Reading a nanobody's interface with a PemK-like protein

The surface this nanobody covers is a patch of beta strand bordered by loops. The strands offer an aromatic ring, small side chains and exposed backbone, while one neighbouring loop carries valines, a proline and an arginine. The patch belongs to a PemK-like protein from Candidatus Wolfebacteria, and the sequence used may be just one domain of it. Nothing here has been measured: every structure and every effect on binding is a prediction.

The target sequence: MSESAGTNTLGHLTKGNVIFWSGFEFYETGEKKDSLFLILTDVQNNCVLAIRATTKTEYFEKPSKIVKEFLLIQKGEEVVLPRKCVIDLNRIRELSVKKLKESWGKEIKKAGSVSDKTIHAIDKLVNSSKTIRRDWMRWILNSA

The starting nanobody, 112 residues long: EVQLVESGGGLVQAGGSLRLSCVASGIDVSRALLAWYRQPPGNERDWVATIFGDLSDYADSVKGRFTVSRDNAKNTLYLQMNSLEPEDTATYYCWDIEGNIWGQGTLVTVSS

Computed backbone of the complex, before any changes:
């Protein structure tokens, strides 16, 4: 079945989908953690933009911070994001579809999707952002 | 140790219905992030549905036909499959997402 791997992977790499990444390695520390990533875009130039949902929310809840562009998701707001977490727009990652396909069905699998409410909230933050690259803003906002 | 055991698969005619079960031990299904996946013959596993608490989400191909539910007293997750089509033929798996534990699967065959 020539379409099974490619079609399934592409169908799961659309805006709002959440993927599970077993043993995701953080570049900064070398630490590996099972992680949930929110896909922010459709595929362009063999890539997507994504953000890891972080449960380390304390930093984002401090009242005297510099302006930060993030969305706080409370426990129970999203089926696929079961714990309180943050989508930090300063941590957008460009991910290669080729590399995602190589790990698909192994370390990487679809876990579900976020609601339209969450997508709209992210779009509002992206649209007002002063720090996100303009080509990335356009890519995110033009993805369905 | 977390274990998931699927059952309820079988042969069913197109248009028919079937209810799958996933009995869990070592986790509490009322507090777990759980999913159903399926693997059609000769294909990769495909996401079907995810459930957490009272919330659920479904793949477009099964929306309106499949319903996830659970019985917390029996620590069991269910997949009710209605209006079955031959394309629904697959081995169905339940998955504890955060624990990354899979069941062995149960085969569903939908004949035309």
């Amino acid at each position: 079945m020539s379409e099974s791997a490619g079609t399934n992977t592409l169908g799961h790499l659309t805006k709002g989908n959440v993927i599970f990444w077993s043993g995701f390695e953080f570049y900064e520390t070398g630490e590996k953690k099972d992680s949930l990533f929110l896909i922010l875009t459709d595929v362009q130039n063999n890539c997507v933009l994504a953000i890891r949902a972080t449960t380390k929310t304390e930093y984002f809840e401090k009242p005297s911070k510099i302006v930060k562009e993030f969305l706080l998701i409370q426990k129970g707001e999203e089926v696929v994001l079961p714990r309180k977490c943050v989508i930090d727009l300063n941590r957008i990652r460009e991910l290669s579809v080729k590399k995602l396909k190589e790990s698909w069905g192994k370390e990487i699998k679809k876990a579900g999707s976020v609601s339209d409410k969450t997508i709209h909230a992210i779009d509002k933050l992206v649209n007002s952002s002063k720090t996100i690259r303009r080509d990335w803003m356009r890519w995110i906002l033009n993805s369905a | 140790e977390v274990q998931l055991v699927e059952s309820g698969g079988g042969l069913v005619q197109a248009g028919g219905s079937l209810r799958l079960s996933c009995v869990a031990s070592g986790i509490d299904v009322s507090r777990a992030l759980l999913a159903w996946y399926r693997q059609p013959p000769g294909n990769e596993r495909d996401w079907v549905a995810t459930i957490f608490g009272d919330l659920s989400d479904y793949a477009d191909s099964v929306k309106g036909r499949f319903t996830v539910s659970r019985d917390n007293a029996k620590n069991t997750l269910y997949l009710q499959m209605n209006s079955l089509e031959p394309e629904d033929t697959a081995t169905y798996y339940c998955w504890d997402i955060e624990g990354n534990i899979w069941g062995q699967g149960t085969l569903v065959t939908v004949s035309s």

Residues are numbered sequentially along each chain, without an antibody numbering scheme. In the starting model, the binder's Y37, T50 and D57 hydrogen bond to the backbone of the target's K110, A111 and S113. Binder residues L33, F52 and L55 cover the target loop containing V79, V80 and P82. In CDR3, W95, I97 and N100 gather around the target's F20, and E98 forms a salt bridge with the target's R83. All mutations are in the binder, and each variant is built on and compared with the current lead, initially this starting design.

True or false: E98W strengthens predicted binding to the target. False; modelled binding gets much weaker. The tryptophan rests against the target's P82 and R83 but cannot replace the glutamate's salt bridge. Elsewhere, the binder's N100 gains a hydrogen bond to the target's S22, while its F52 loses contact with V79. The new contacts seem a poor trade for the charge pair.

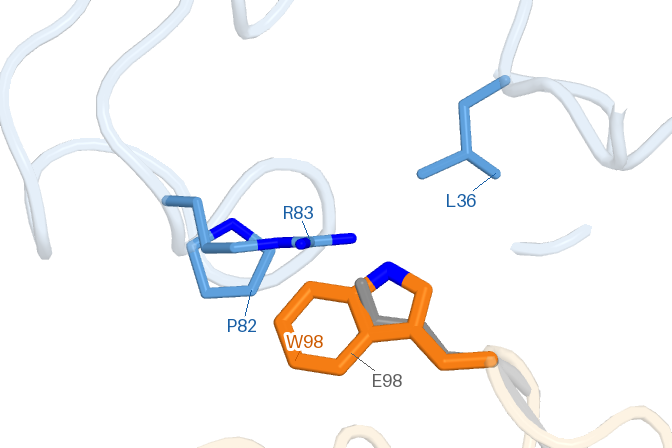
E98W beside the target's L36, P82 and R83, with the old side chain in gray, the new one in orange and target residues in blue. The close-ups each come from a single predicted structure, whose polar contacts are dashed; the text follows the consensus of the predictions, so the two can differ.

Does E98D+N100K undermine what the current lead already does well? Yes, predicted binding falls sharply. The model cannot settle on a placement for this variant, so its contacts are unknown. Aspartate keeps the negative charge but may be too short to reach the target's R83, while lysine brings a long, charged side chain to where N100 meets the target's F20. Either could be responsible.

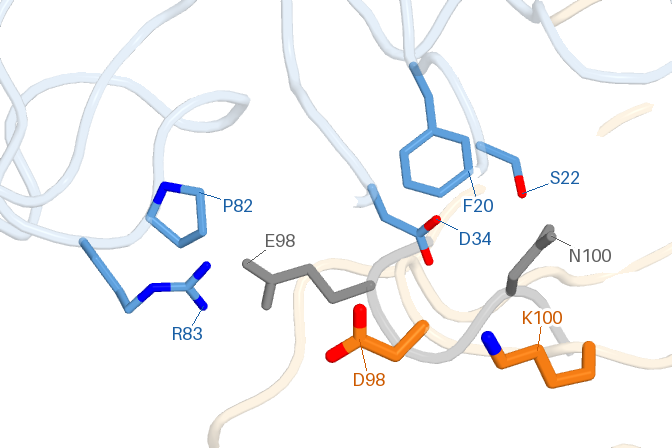
E98D+N100K laid onto the earlier design's pose, near the target's F20, S22, D34, P82 and R83.

Would E98Y hurt the binder's grip? Yes, it is expected to weaken binding. Tyrosine lies against the target's L36 and P82, and the salt bridge to R83 is gone. The predicted cost is smaller than with tryptophan, but again an aromatic ring does not appear to make up for the missing charge.

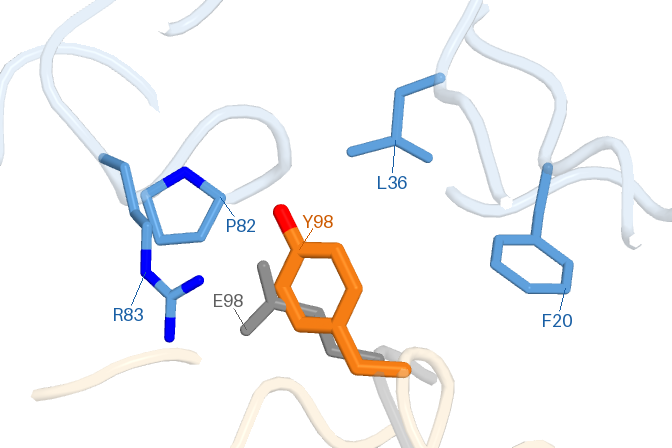
E98Y with the target's F20, L36, P82 and R83.

Does L55K weaken or strengthen the grip? It strengthens it in the prediction. The CDR2 leucine only touched the target's V79. Lysine keeps that contact, as its long hydrocarbon stem allows, and adds a hydrogen bond to the backbone of the target's G76. That extra anchor plausibly explains the gain. The target's acidic E77 and E78 may also welcome a positive charge, although no salt bridge appears. This variant becomes the current lead.

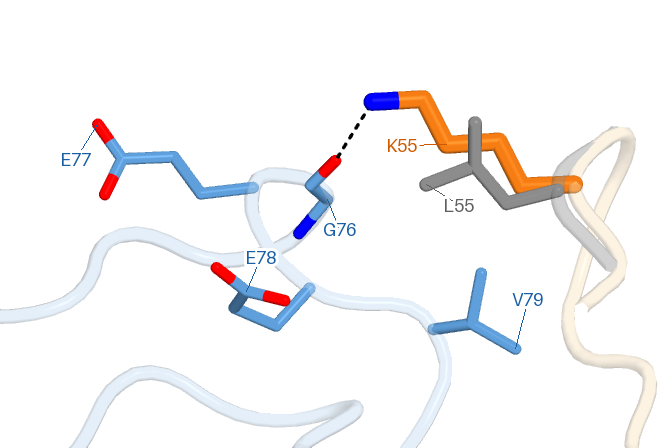
L55K alongside the target's G76, E77, E78 and V79.

Will the target be bound less tightly after T50F+E98D? Yes, far less tightly by prediction, and no reliable arrangement of the complex emerges. In the current lead, T50 touches the target's V79 and hydrogen bonds to the backbone of A111. Phenylalanine is much larger and has no hydroxyl, and the shorter aspartate puts the salt bridge to R83 at risk as well. The two effects cannot be separated.

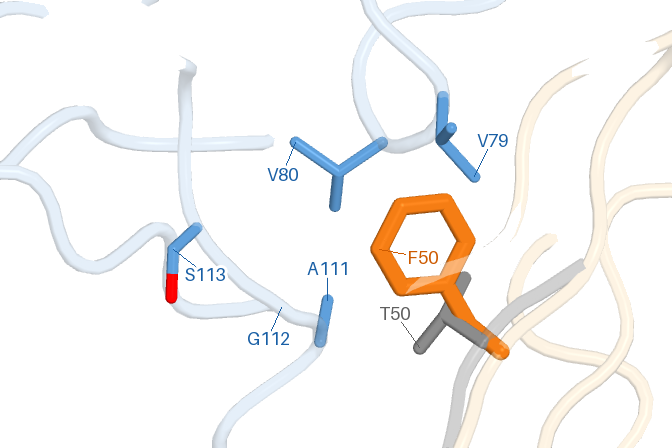
T50F laid onto the earlier design's pose, among the target's V79, V80, A111, G112 and S113.

True or false: T50W+N100S improves predicted binding. False; the computed result is much worse, and the binder's position becomes uncertain. Tryptophan puts a double ring where a small threonine meets the target's strand, while serine shortens the side chain that touches the target's F20. Crowding at one site and lost contact at the other are both possible.

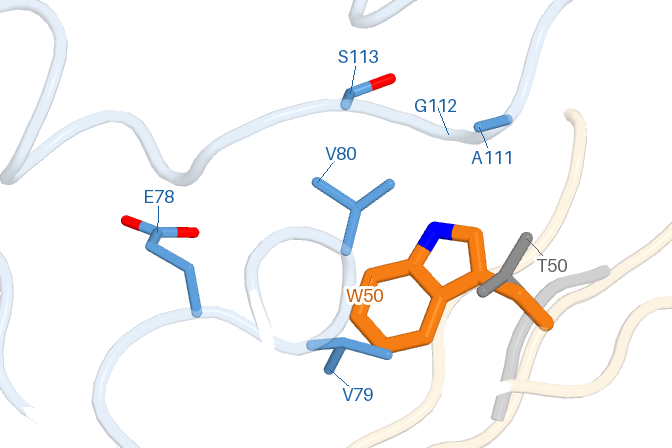
T50W laid onto the earlier design's pose, with the target's E78, V79, V80 and A111 to S113.

Does L33G+N100D undermine the current lead? Yes, it is predicted to bind far more weakly, with no dependable model of the complex. Glycine removes the CDR1 side chain that covers the target's V80 and P82. Aspartate keeps roughly the shape of asparagine but places a charge beside the target's F20. Both changes could disturb nonpolar contacts, and neither can be singled out.

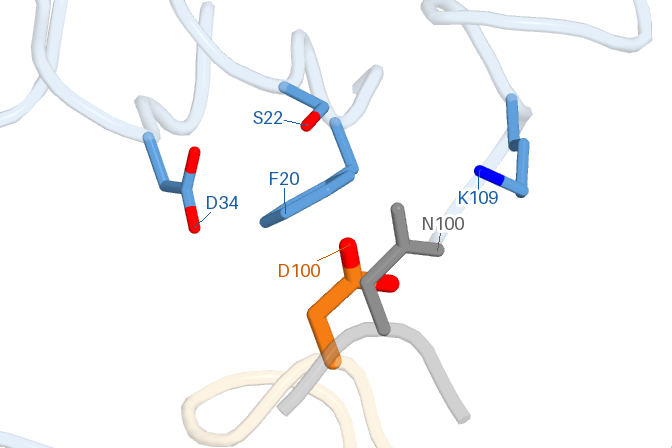
N100D near the target's F20, S22, D34 and K109.

Would K55L+I97E hurt the grip? Yes, modelled binding drops a long way, and the docking is too uncertain to read. Restoring leucine gives up the side chain that reaches the target's G76 backbone. The starting design is modelled well with that leucine, however, so suspicion falls on I97E, which puts a carboxylate where isoleucine sits against the target's nonpolar F20 and A111.

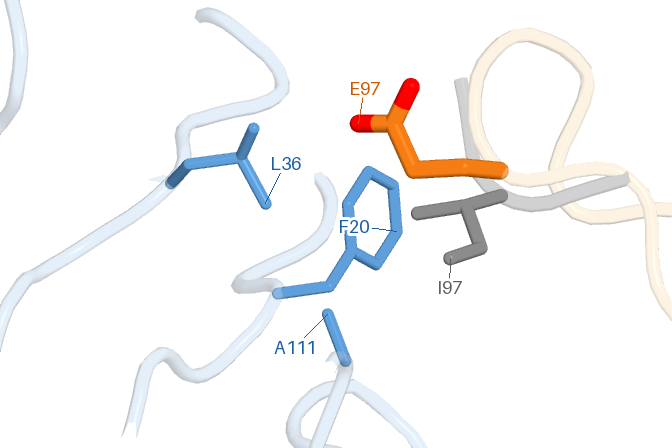
I97E laid onto the earlier design's pose, facing the target's F20, L36 and A111.

Is N100G likely to loosen or tighten the binder's hold? It loosens it greatly in the prediction. Asparagine leans on the target's F20, whereas glycine makes no consistent contact with the target. A new contact between the binder's Y37 and the target's K109 does not compensate. The asparagine may both cover the ring and help shape CDR3, which glycine would leave more flexible.

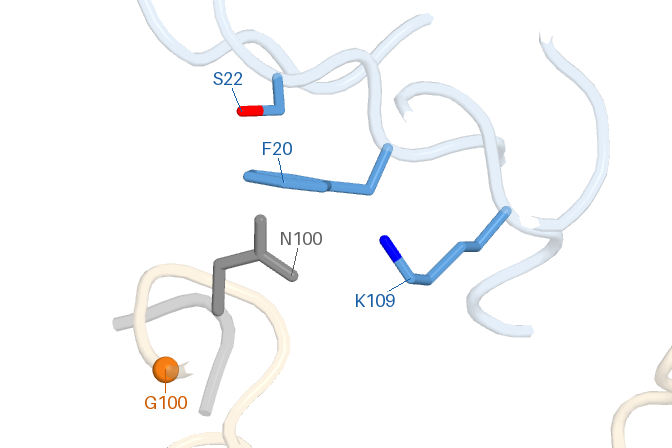
N100G with the target's F20, S22 and K109.

Will the target be held less tightly after K55R+I97A? Yes, the predicted loss is large, and the model finds no convincing way to seat the binder. Arginine keeps the positive charge but may not reproduce lysine's hydrogen bond to the target's G76. Alanine strips away most of the side chain that meets the target's F20 and A111. A gap there is a plausible cause, though the pair leaves it unproven.

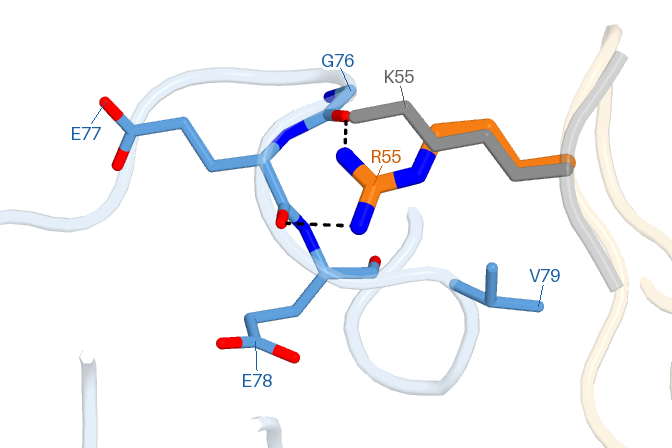
K55R beside the target's G76, E77, E78 and V79.

True or false: T50W alone strengthens predicted binding. False; it is computed to be far weaker, again without a trustworthy placement. This mutation therefore does not need N100S to do its damage. Together with the phenylalanine variant, it suggests that a large ring does not fit where threonine touches the target's V79 and bonds to the A111 backbone.

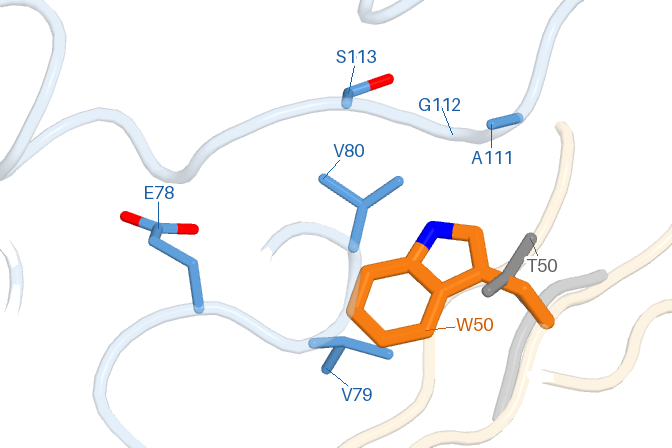
T50W alone, laid onto the earlier design's pose near the target's E78, V79, V80 and A111 to S113.

Does I51Y+S56T undermine what the current lead does well? No, it builds on it, and predicted binding improves. Both CDR2 positions only graze the target's V79, before and after. The visible changes lie elsewhere: the binder's T50 gains a contact with the target's V80, and its W47 loses one with A111. CDR2 may sit a little differently, but the contacts do not clearly explain the gain, and neither mutation can claim it alone. Both join L55K in the current lead.

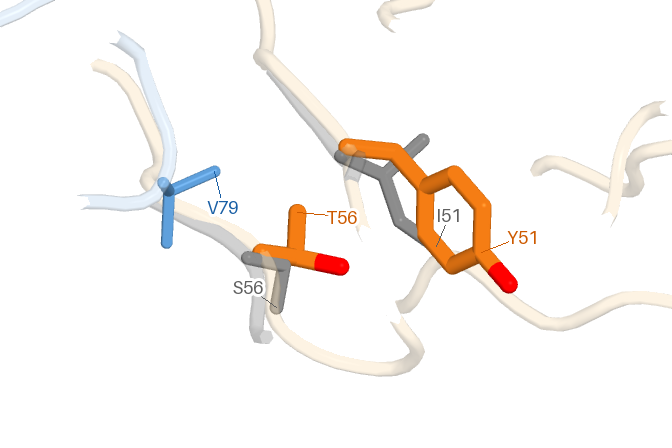
I51Y+S56T with the target's V79.

Would I97L hurt the grip? Yes, it is expected to weaken binding. Leucine keeps the contact with the target's A111 but loses F20. The binder's L33 and T50 also let go of the target's V80, although W47 regains A111. Since leucine and isoleucine are the same size, the difference probably lies in shape, with isoleucine branching closer to the backbone.

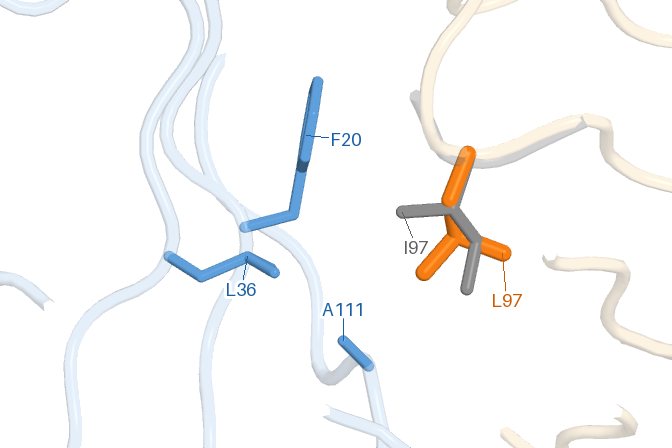
I97L facing the target's F20, L36 and A111.

Does E98M weaken or strengthen the hold on the target? It weakens it, according to the model. Methionine settles against the target's F20 and L36, and the binder's D57 picks up a contact with V79, but the salt bridge to R83 is lost. A flexible nonpolar side chain seems no substitute for the charge pair, just as the rings were not.

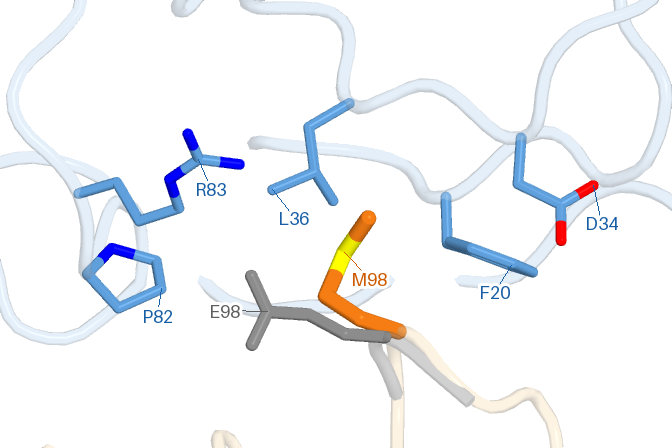
E98M among the target's F20, D34, L36, P82 and R83.

Will the target be bound less tightly after I97M? Yes, much less tightly in the prediction. Like leucine, methionine retains the target's A111 and loses F20, while the binder's L33 and T50 lose V80. The repeated pattern suggests that isoleucine helps seat the wider interface, though the contacts do not show why methionine costs more than leucine.

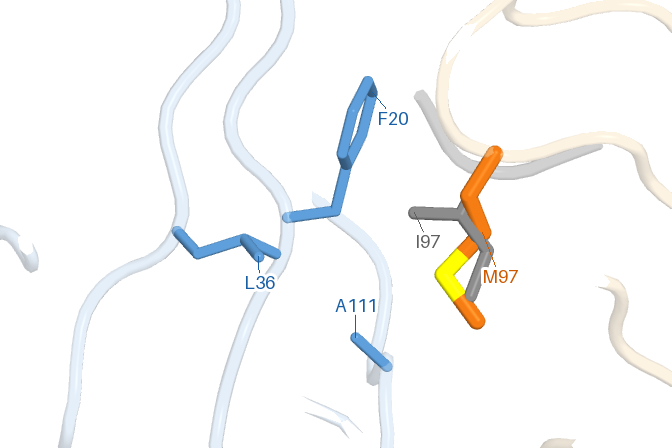
I97M with the target's F20, L36 and A111.

True or false: R31P+F52Y strengthens predicted binding. False; modelled binding becomes much weaker. The binder's R31 only brushes the target's R83, and proline has no lasting contact there. Tyrosine covers the target's V79 and P82 just as phenylalanine does. These small changes do not account for the loss. Proline might distort CDR1, or the added hydroxyl might be poorly accommodated.

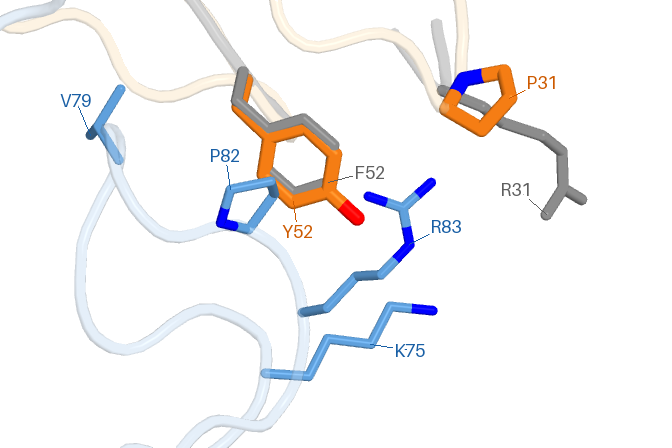
R31P+F52Y near the target's K75, V79, P82 and R83.

Does F52I undermine the current lead? Yes, predicted binding falls steeply, and the binder can no longer be placed with confidence. Phenylalanine spans the target's V79 and P82. Isoleucine is also hydrophobic, but it is shorter and lacks the flat face that stacks well on proline, so it probably cannot cover the same surface.

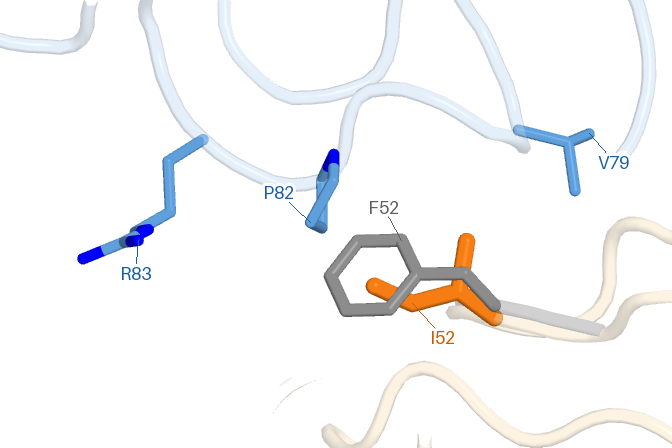
F52I beside the target's V79, P82 and R83.

The best design overall carries I51Y+L55K+S56T, all in CDR2. It is predicted to bind far better than the starting nanobody, and its interface is modelled with confidence.

The final sequence: EVQLVESGGGLVQAGGSLRLSCVASGIDVSRALLAWYRQPPGNERDWVATYFGDKTDYADSVKGRFTVSRDNAKNTLYLQMNSLEPEDTATYYCWDIEGNIWGQGTLVTVSS

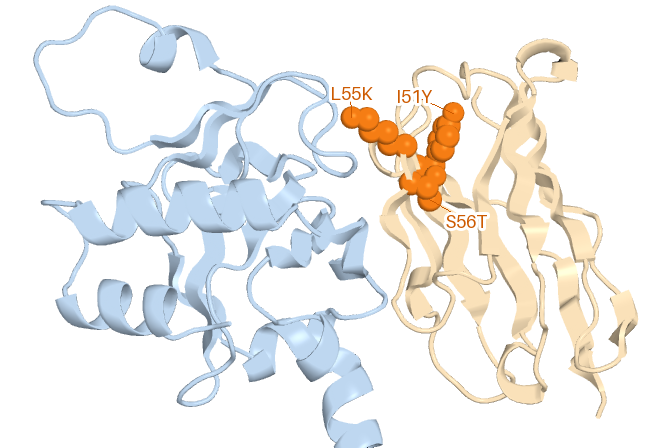
The whole final complex, with the target in pale blue, the binder in pale orange and the side chains that differ from the start as orange spheres.

Along the target's strand, the predictions favor a binder that hydrogen bonds to the backbone of K110, A111 and S113, here through Y37, T50 and D57. Position 50 appears to need a small side chain such as threonine, so large rings are best avoided. Around the target's F20, they favor the exact shape of isoleucine at binder position 97 and asparagine at 100, with glycine there a poor choice. The binder's W47, W95 and W102 also cover the strands, but were never varied.

On the target's loop, the predictions favor phenylalanine at binder position 52 over V79 and P82, lysine at 55 to reach the G76 backbone, and glutamate at 98 to pair with R83. Leucine at 33 completes the cover, though it was never changed alone, and Y51 and T56 are supported only as a pair. They argue against trading the salt bridge for nonpolar contact, and against assuming that one hydrophobic side chain can stand in for another at 52 or 97.